# Antibody Fv variants against a STAS domain-containing protein

The target was a STAS domain-containing protein, possibly represented here by a single domain. Its binding site consisted mainly of loops, including the N-terminus, with contributions from nearby strands and helices.

Target sequence: MTEIHSHVLDPGRNRNGEDPLVPFLLGARHMPVAISARDVLRLDAHRLQILLVAQRQWQAEELPFTLSDITESFRAGLERLGLPATQFDRENAEPGPASGPENGKEALQ

Starting Fv: VH: QVQLVQSGAEVKKPGASVKVSCKAFGYTFTDSVIHWVRQAPGQGLEWVGWIFIDVRWIRYAQKFQGRVTMTRDTSISTAYMELSRLRSDDTAVYYCARSLSSRFGTLASWGQGTMVTVSS VL: DIQMTQSPSSVSASVGDRVTIACQASQYIEDYLNWYQQRPGKAPQLLIYAASTLHSGVPSRFSGSGSGTDFTLTINSLQPEDFATYYCQQGLKGSLTFGGGTKLEIK

In silico complex, binder last:
């Protein structure tokens, strides 16, 4: 049994239907979330806005929010829309006293 | 069937460190989150932090930042909490707990507790 | 941090009594409120989660109610094994916080 709610982003946006990302995020409120971008062909502004709002909301809730399997197309989309290519990246370094001041490195960073 | 078994009581002097272990049985250790909670004698419960076993997600209570380190060894299904620069008001029973699978913030299974006494 | 305030800090009661314990959150926590029982010398045990859902194996004389900021634990027909300390705890945010506890003593 896992305590992480997982979702895989669709390749593209459904123009005339509900974006599955939204009901996923609503159902995962107050739970750790892991989202994979492995199927994304092109990042659109609509889903980017949803992901940015979710990132901020989970940060405020002090819960993990991760985006993985980020493609080069996705990163190019971030830069095209004025964001760092690293917007959703996380530091993979081990936390600890010998590694520097990583104790303040919460899901909110 | 879920069981968390903790290391034995510790007596320490001020300024030392202590490392408490929590060994898990009866579930897939890598799929879980371990919380640490302490209780000073005659006092209430105080959350120390949590660690996700499979991924590198860790949060410490602000009060303990800079003095606490949580780690794990998945090969032996064991989580650890280390508290450094001990002082007398760190005397407490330290519990590990596993969250309910449907609710991250609900502590469904608890270890038996480890008494840590800090005295000069 | 979300502060949790329990009242009363202690209560004396007799076997068979109905006891009510209150818990107030400093901000809206929906139904992310848990109740724990701790018998002397033992680890805490989950009684109620989601404000009103009884954990597996918990007797039906225990009930929880409330949402938002004001929550109540009720014990109907108090039994000898119920003399313990009770804690509320919010699980909305990742930094968990507990109430100060309510010690239930036998008269």
């Amino acid at each position: 049994m896992t305590e992480i709610h997982s979702h895989v982003l669709d390749p593209g946006r459904n123009r005339n239907g509900e974006d599955p990302l939204v009901p996923f995020l609503l159902g995962a409120r107050h739970m750790p979330v892991a989202i994979s971008a492995r199927d994304v062909l092109r990042l659109d502004a609509h889903r980017l806005q949803i992901l940015l709002v979710a990132q901020r909301q989970w940060q405020a809730e002090e819960l993990p929010f991760t985006l993985s399997d980020i493609t080069e197309s996705f990163r190019a989309g971030l830069e095209r829309l004025g964001l760092p290519a690293t917007q959703f990246d996380r530091e993979n370094a081990e936390p600890g006293p010998a590694s520097g001041p990583e104790n303040g490195k919460e899901a909110l960073q | 069937q879920v069981q968390l078994v903790q290391s034995g009581a510790e007596v320490k002097k001020p300024g030392a460190s202590v490392k408490v272990s929590c060994k898990a049985f009866g579930y897939t250790f890598t799929d879980s989150v371990i919380h640490w909670v302490r209780q000073a004698p005659g006092q209430g419960l105080e959350w120390v932090g949590w660690i996700f076993i499979d991924v590198r997600w860790i949060r410490y209570a602000q009060k303990f930042q800079g003095r606490v380190t949580m780690t794990r060894d998945t090969s032996i299904s064991t989580a650890y909490m280390e508290l450094s620069r001990l002082r007398s008001d760190d005397t407490a029973v330290y519990y590990c707990a596993r969250s309910l699978s449907s609710r991250f913030g609900t502590l469904a299974s608890w270890g038996q507790g480890t008494m840590v006494t800090v005295s000069s | 941090d979300i502060q949790m305030t329990q009242s009363p800090s202690s209560v004396s009661a007799s076997v068979g009594d109905r006891v009510t314990i209150a818990c107030q959150a400093s901000q809206y926590i929906e139904d992310y409120l848990n109740w724990y029982q701790q018998r002397p010398g033992k680890a805490p045990q989950l009684l109620i989660y989601a404000a009103s859902t009884l954990h597996s194996g918990v007797p039906s004389r225990f009930s929880g109610s409330g949402s938002g900021t004001d929550f109540t634990l009720t014990i109907n027909s108090l039994q000898p094994e119920d003399f313990a300390t009770y804690y509320c705890q919010q699980g909305l945010k990742g930094s968990l916080t507990f109430g100060g506890g309510t010690k239930l003593e036998i008269k």

Every structure and binding effect described here was predicted by computation, not measured. Antibody residues are marked HC (heavy chain) or LC (light chain), and unmarked residues belong to the target. Numbering is sequential along each chain.

In the starting model, HC W50, HC F52 and HC W57 of CDR-H2 covered a largely nonpolar patch formed by I4, P32, P64 and T66. CDR-H1 and CDR-H3 met M1, T2 and E3, while the light chain faced R29, H30, E61 and E62. Each mutant was compared with the parent, the best design up to that point, and replacements were carried forward only where stated.

1. The mutant with HC R59->D, HC F104->I and LC Y32->D ranked far worse than the starting design. HC R59 had hydrogen-bonded to the E62 backbone, HC F104 had rested against P32 and L63, and LC Y32 against H30. No reliable pose emerged for the mutant. An aspartate near E62 may have been repelled, but the three effects could not be separated.

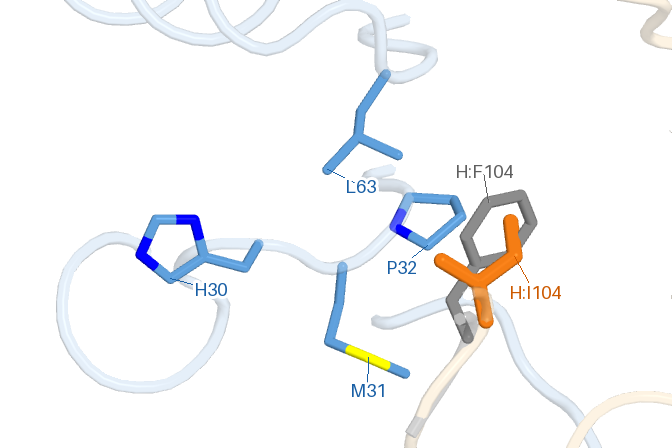
HC F104->I overlaid on the parent's pose near H30, M31, P32 and L63, with the old side chain gray, the new one orange and target residues blue. In every panel, a dashed line is a polar contact in that particular model; the text follows the consensus of the predictions, so the two can differ.

2. HC D31->W with HC W57->N scored below the parent. HC D31 had touched T2, and HC W57 had spanned I4, P32, P64 and T66. The mutant could not be placed with confidence. Trading a broad indole for a small amide plausibly cost nonpolar contact, although either replacement could have been responsible.

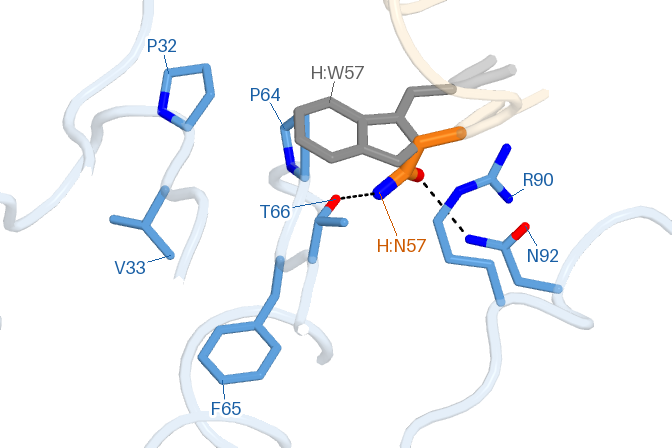
HC W57->N, shown with P32, V33, P64, F65 and T66.

3. Together, HC F52->I, HC R56->P and HC S102->G ranked better, and all were carried forward. In a shifted pose, HC I52 kept the contacts with I4 and P32 and added P64. HC position 56 stayed peripheral, grazing E94 instead of A93. Whereas HC S102 had only brushed M31, HC G102 hydrogen-bonded to E3 through its backbone, and HC S101 also bonded to E3. Glycine's flexibility may have let CDR-H3 settle around that glutamate, though its share of the gain was not isolated.

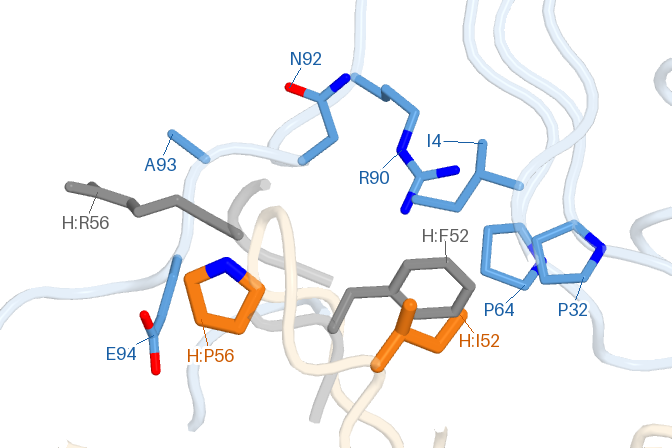
HC F52->I and HC R56->P, shown with I4, P32, P64, A93 and E94.

4. HC I52->M plus HC D54->L was expected to reduce affinity. The methionine reached I4 and P32 but not P64, and the leucine lost the aspartate's faint contact with T2 and I4. As the pose moved, LC K93 gained a hydrogen bond to the A60 backbone, which apparently did not compensate for the lost bonds from HC S101 and HC G102 to E3.

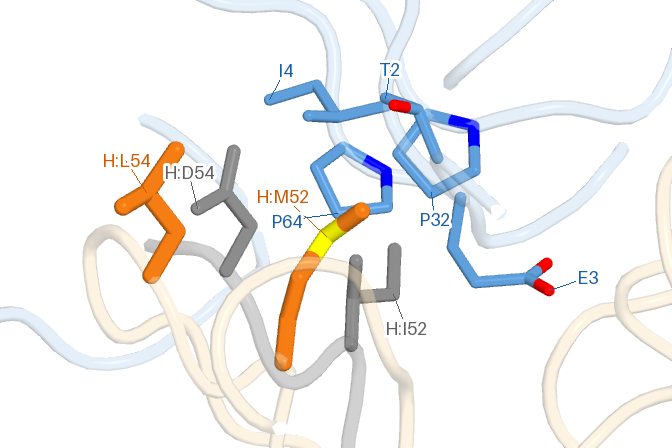
HC I52->M and HC D54->L, shown with T2, E3, I4, P32 and P64.

5. The single replacement LC L92->P scored far below the parent. This CDR-L3 leucine had lain against H30, and the mutant gave no dependable pose. Proline restricts the backbone and lacks an amide hydrogen, so it may have distorted the loop that also held E61 and E62.

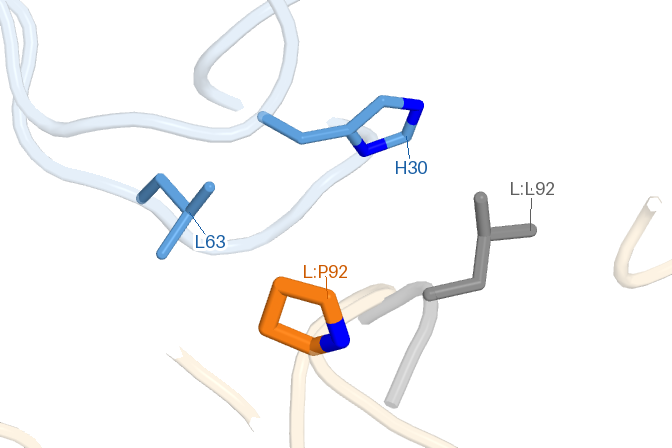
LC L92->P overlaid on the parent's pose, with H30 and L63.

6. Combining HC L100->I with HC G102->A gave a mutant that ranked worse. HC position 100 skimmed E3 with either side chain. HC A102, however, lost the backbone bond to E3 and merely brushed M31, and the bond from HC S101 to E3 disappeared in the shifted pose. This was consistent with a need for glycine, although the isoleucine may have contributed.

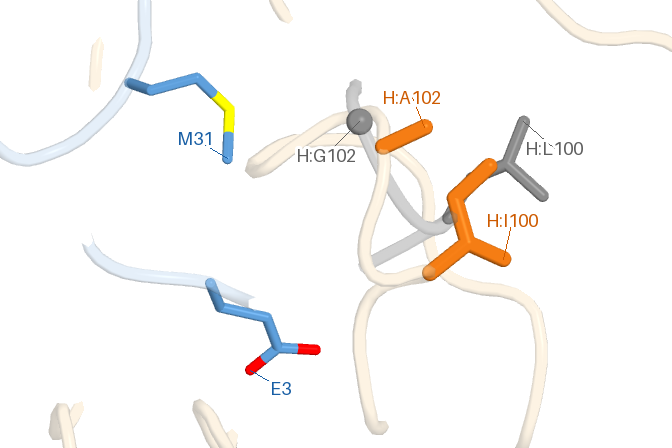
HC G102->A and HC L100->I, shown with E3 and M31.

7. HC P56->D ranked about level with the parent. The proline had grazed E94, whereas the aspartate lay against K105. The pose shifted, bringing HC V55 onto I4 but parting HC D31 from T2 and HC I52 from P64. Gains and losses seemed to cancel.

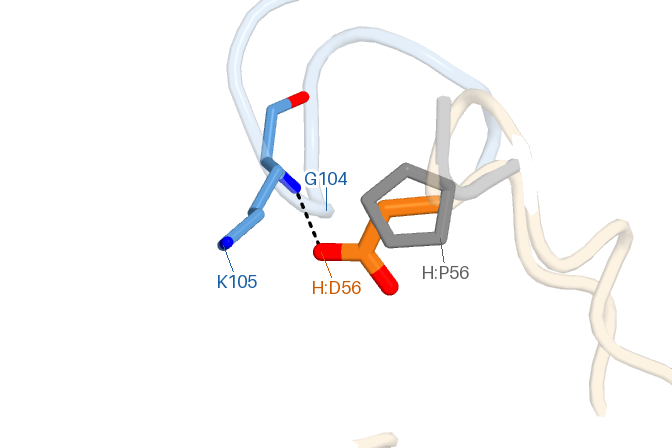
HC P56->D with G104 and K105, the parent overlaid on the mutant's pose.

8. HC R103->H with LC Y32->L was expected to enhance affinity, and this mutant became the parent. HC position 103 remained marginal to E3 and M31, and LC L32 contacted H30 as the tyrosine had. In the adjusted pose, LC L92 moved from H30 to E61, and LC E30 hydrogen-bonded to H30 while approaching the like-charged E61. A better light-chain fit was a possible cause, but neither replacement was tested alone.

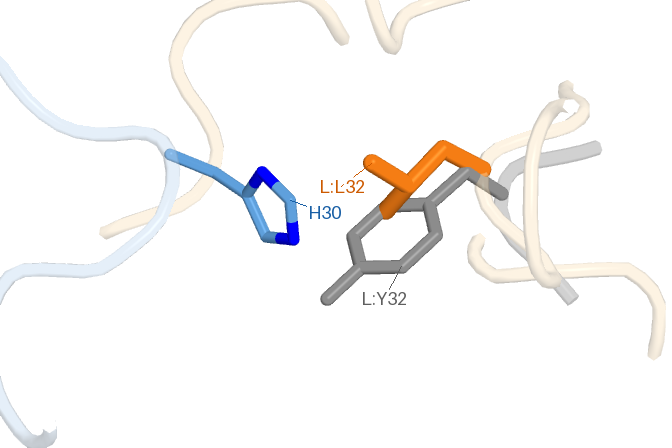
LC Y32->L, shown with H30.

9. HC S99->I scored above the parent and was kept. The serine had made no consistent target contact, while the isoleucine pressed against E3 in a shifted pose. Its larger, nonpolar side chain probably covered the glutamate's methylene groups, complementing the hydrogen bonds from the same CDR-H3 loop.

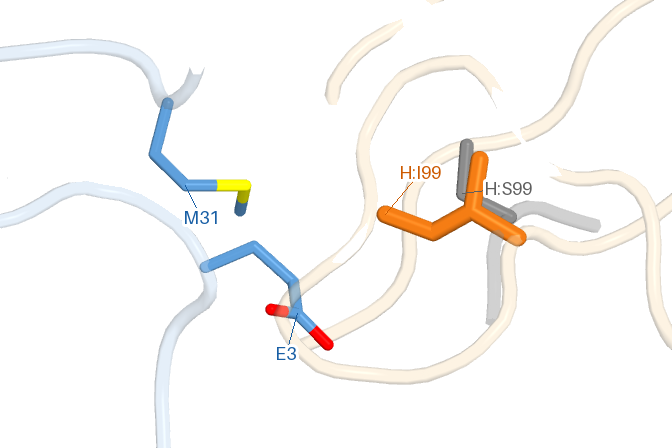
HC S99->I, shown with E3 and M31.

10. With HC I58->Y, the ranking was essentially unchanged. The isoleucine had contacted P97. The tyrosine lay along E94, P95 and G96, with hydrogen bonds to the backbones of E94 and G96, and HC R59 gained contact with E62. The contacts did not explain why these additions brought no benefit.

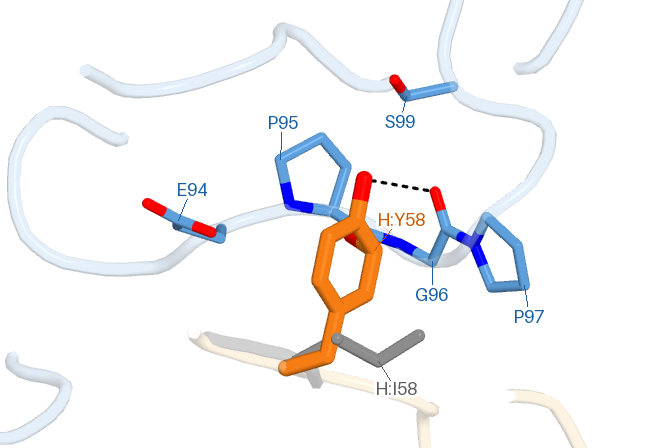
HC I58->Y, shown with E94, P95, G96 and P97.

11. The pair HC R59->I and LC L92->F ranked far worse. In the parent, HC R59 formed a salt bridge with E94, whereas the isoleucine found no lasting partner. LC F92 kept the contact with E61 and added H30 as the pose moved. Losing the charge pair was a plausible cost, though the bulkier ring could also have mattered.

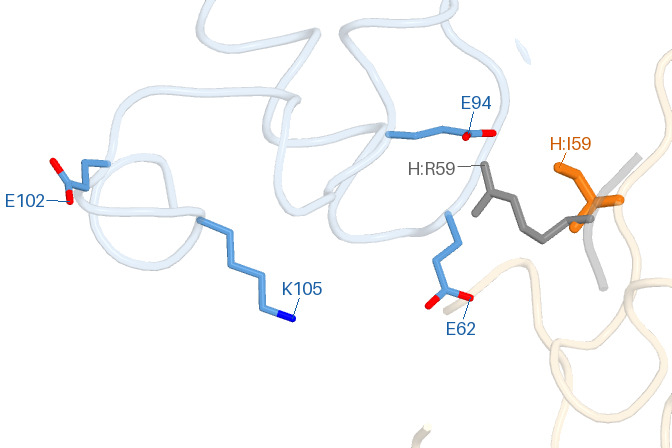
HC R59->I, shown with E62, E94, E102 and K105.

12. HC D31->E, HC G102->K and LC S95->H together were expected to reduce affinity sharply. HC E31 still touched T2 but no longer bonded to the M1 backbone. HC K102 met H5 instead of bonding to E3, and LC H95 lost the serine's hydrogen bonds to E62. The shifted pose thus gave up polar anchors on both chains, perhaps because the larger side chains did not fit.

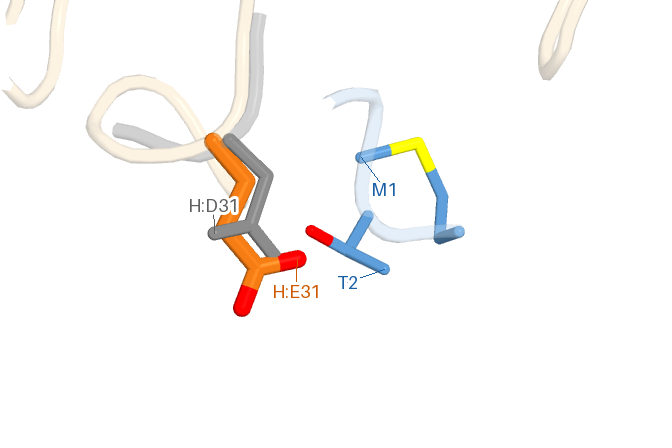
HC D31->E with M1 and T2, the parent overlaid on the mutant's pose.

13. A mutant carrying HC S101->R, HC H103->Y and LC K93->W scored far below the parent. With the pose altered, HC R101 bonded to the M1 backbone instead of E3. HC position 103 still only skimmed M31, and LC W93 contacted E61 as well as E62. Losing the serine's bond to E3, or the lysine's charge beside an acidic stretch, could have accounted for the drop.

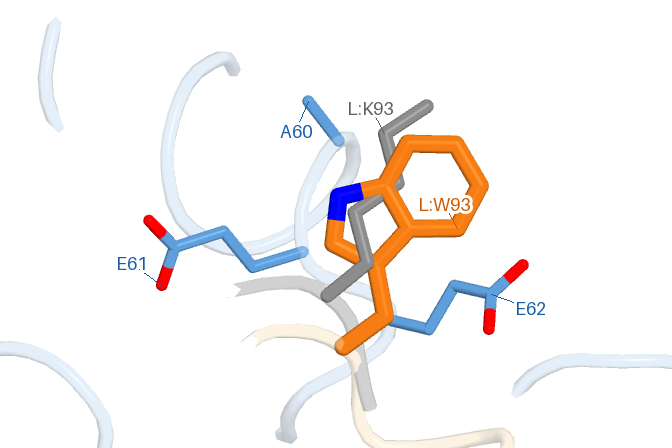
LC K93->W, shown with A60, E61 and E62.

14. HC D31->F left predicted affinity about the same. The phenylalanine preserved the contacts with M1 and T2 but lacked the aspartate's hydrogen bond to the M1 backbone. That bond therefore appeared either dispensable or replaceable by the ring's packing.

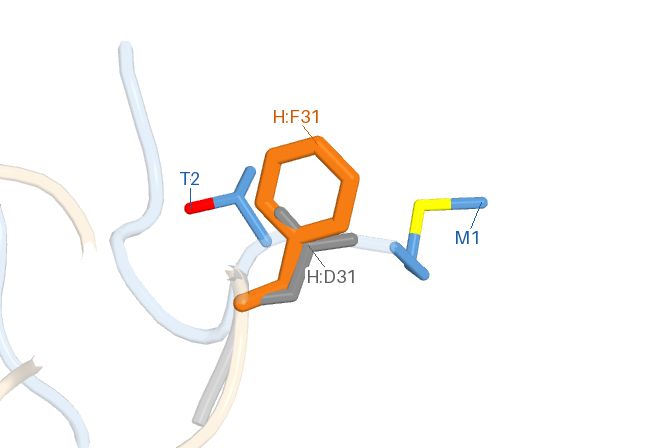
HC D31->F, shown with M1 and T2.

15. LC L92->N ranked worse than the parent. Where the leucine had sat firmly against E61, the asparagine only grazed H30 and E61 in a shifted pose. The two side chains are similar in size, which suggested that nonpolar character mattered here.

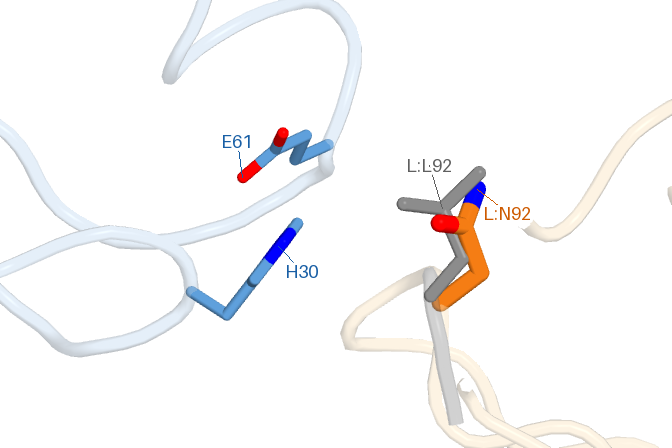
LC L92->N, shown with H30 and E61.

16. At the same position, LC L92->H scored far below the parent. The histidine lost the contact with E61 and made no stable substitute. The pose rearranged: HC V33 and HC R98 gained polar contacts with E3, and HC R59 paired with E62. Meanwhile, HC D31 lost its bond to M1, and HC S101 and HC G102 lost theirs to E3. One light-chain replacement had evidently unsettled the heavy chain's fit, despite the new salt bridges.

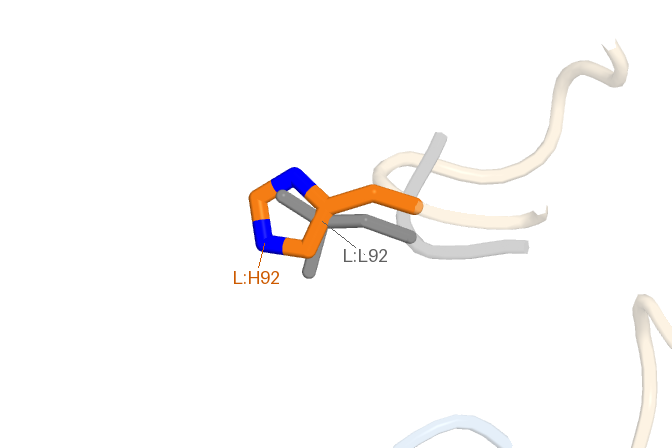
LC L92->H, with the parent overlaid on the mutant's pose and no target residue near enough to draw.

17. HC V33->I scored on a par with the parent. Both side chains rested against E3, so the extra carbon seemed tolerated without adding much. The pose shifted and LC D1 moved away from the like-charged E62, with no net advantage.

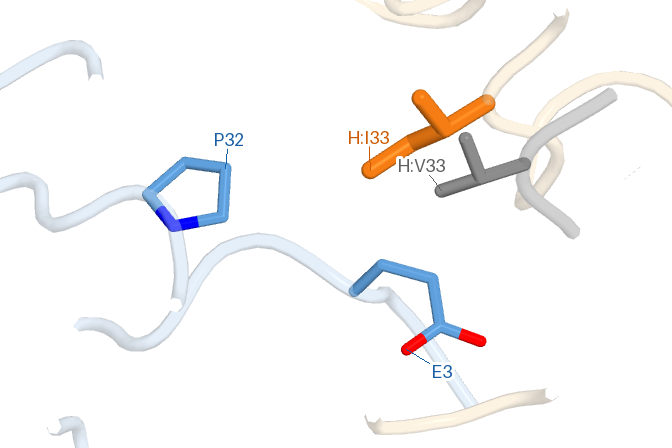
HC V33->I, shown with E3 and P32.

18. HC V55->W with LC K93->M was expected to reduce affinity. The valine had scarcely reached I4, whereas the tryptophan covered I4, A34, P64 and T66. LC M93 added A60 and E61 to the contact with E62. However, HC W57 lost I4 as the pose moved. Competition between the tryptophans, or removal of the lysine's charge, may have outweighed the added packing.

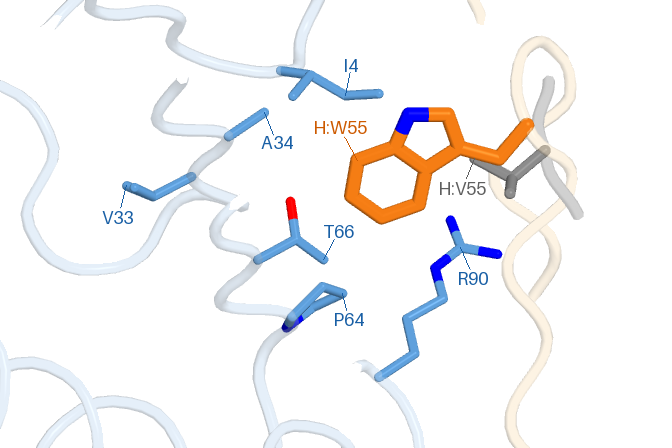
HC V55->W, shown with I4, A34, P64 and T66.

The best design was mutant 9, which carried HC F52->I, HC R56->P, HC S99->I, HC S102->G, HC R103->H and LC Y32->L. It ranked far better than the starting Fv, and its interface was predicted with confidence.

Final Fv: VH: QVQLVQSGAEVKKPGASVKVSCKAFGYTFTDSVIHWVRQAPGQGLEWVGWIIIDVPWIRYAQKFQGRVTMTRDTSISTAYMELSRLRSDDTAVYYCARILSGHFGTLASWGQGTMVTVSS VL: DIQMTQSPSSVSASVGDRVTIACQASQYIEDLLNWYQQRPGKAPQLLIYAASTLHSGVPSRFSGSGSGTDFTLTINSLQPEDFATYYCQQGLKGSLTFGGGTKLEIK

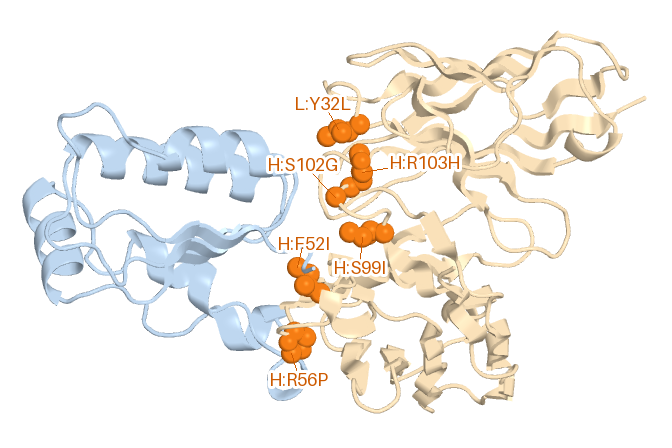
The final complex, with the target pale blue, the Fv pale orange and side chains that differ from the start as orange spheres.

Overall, the predictions favored a CDR-H3 that enclosed E3, with nonpolar packing from HC I99 and hydrogen bonds from the small residues HC S101 and HC G102. Of these, only the isoleucine's benefit was shown in isolation. The patch around I4, P32, L63 and P64 was covered by nonpolar and aromatic side chains: HC W50, HC I52, HC W57 and HC F104. On the light chain, leucine was preferred at LC position 92 beside E61. The best model also placed LC L32 on H30, bonded LC G94 and LC S95 to E61 and E62, and set the basic LC K93 and HC R59 against E62 and E94, respectively.

The predictions disfavored proline or the polar residues tried at LC position 92. Combinations that enlarged HC S101 or HC G102, or removed the charge of HC R59 or LC K93, also ranked lower. HC positions 31, 33, 56 and 58 tolerated the single replacements tried. Extra contacts alone did not ensure a better ranking, particularly when they displaced existing ones.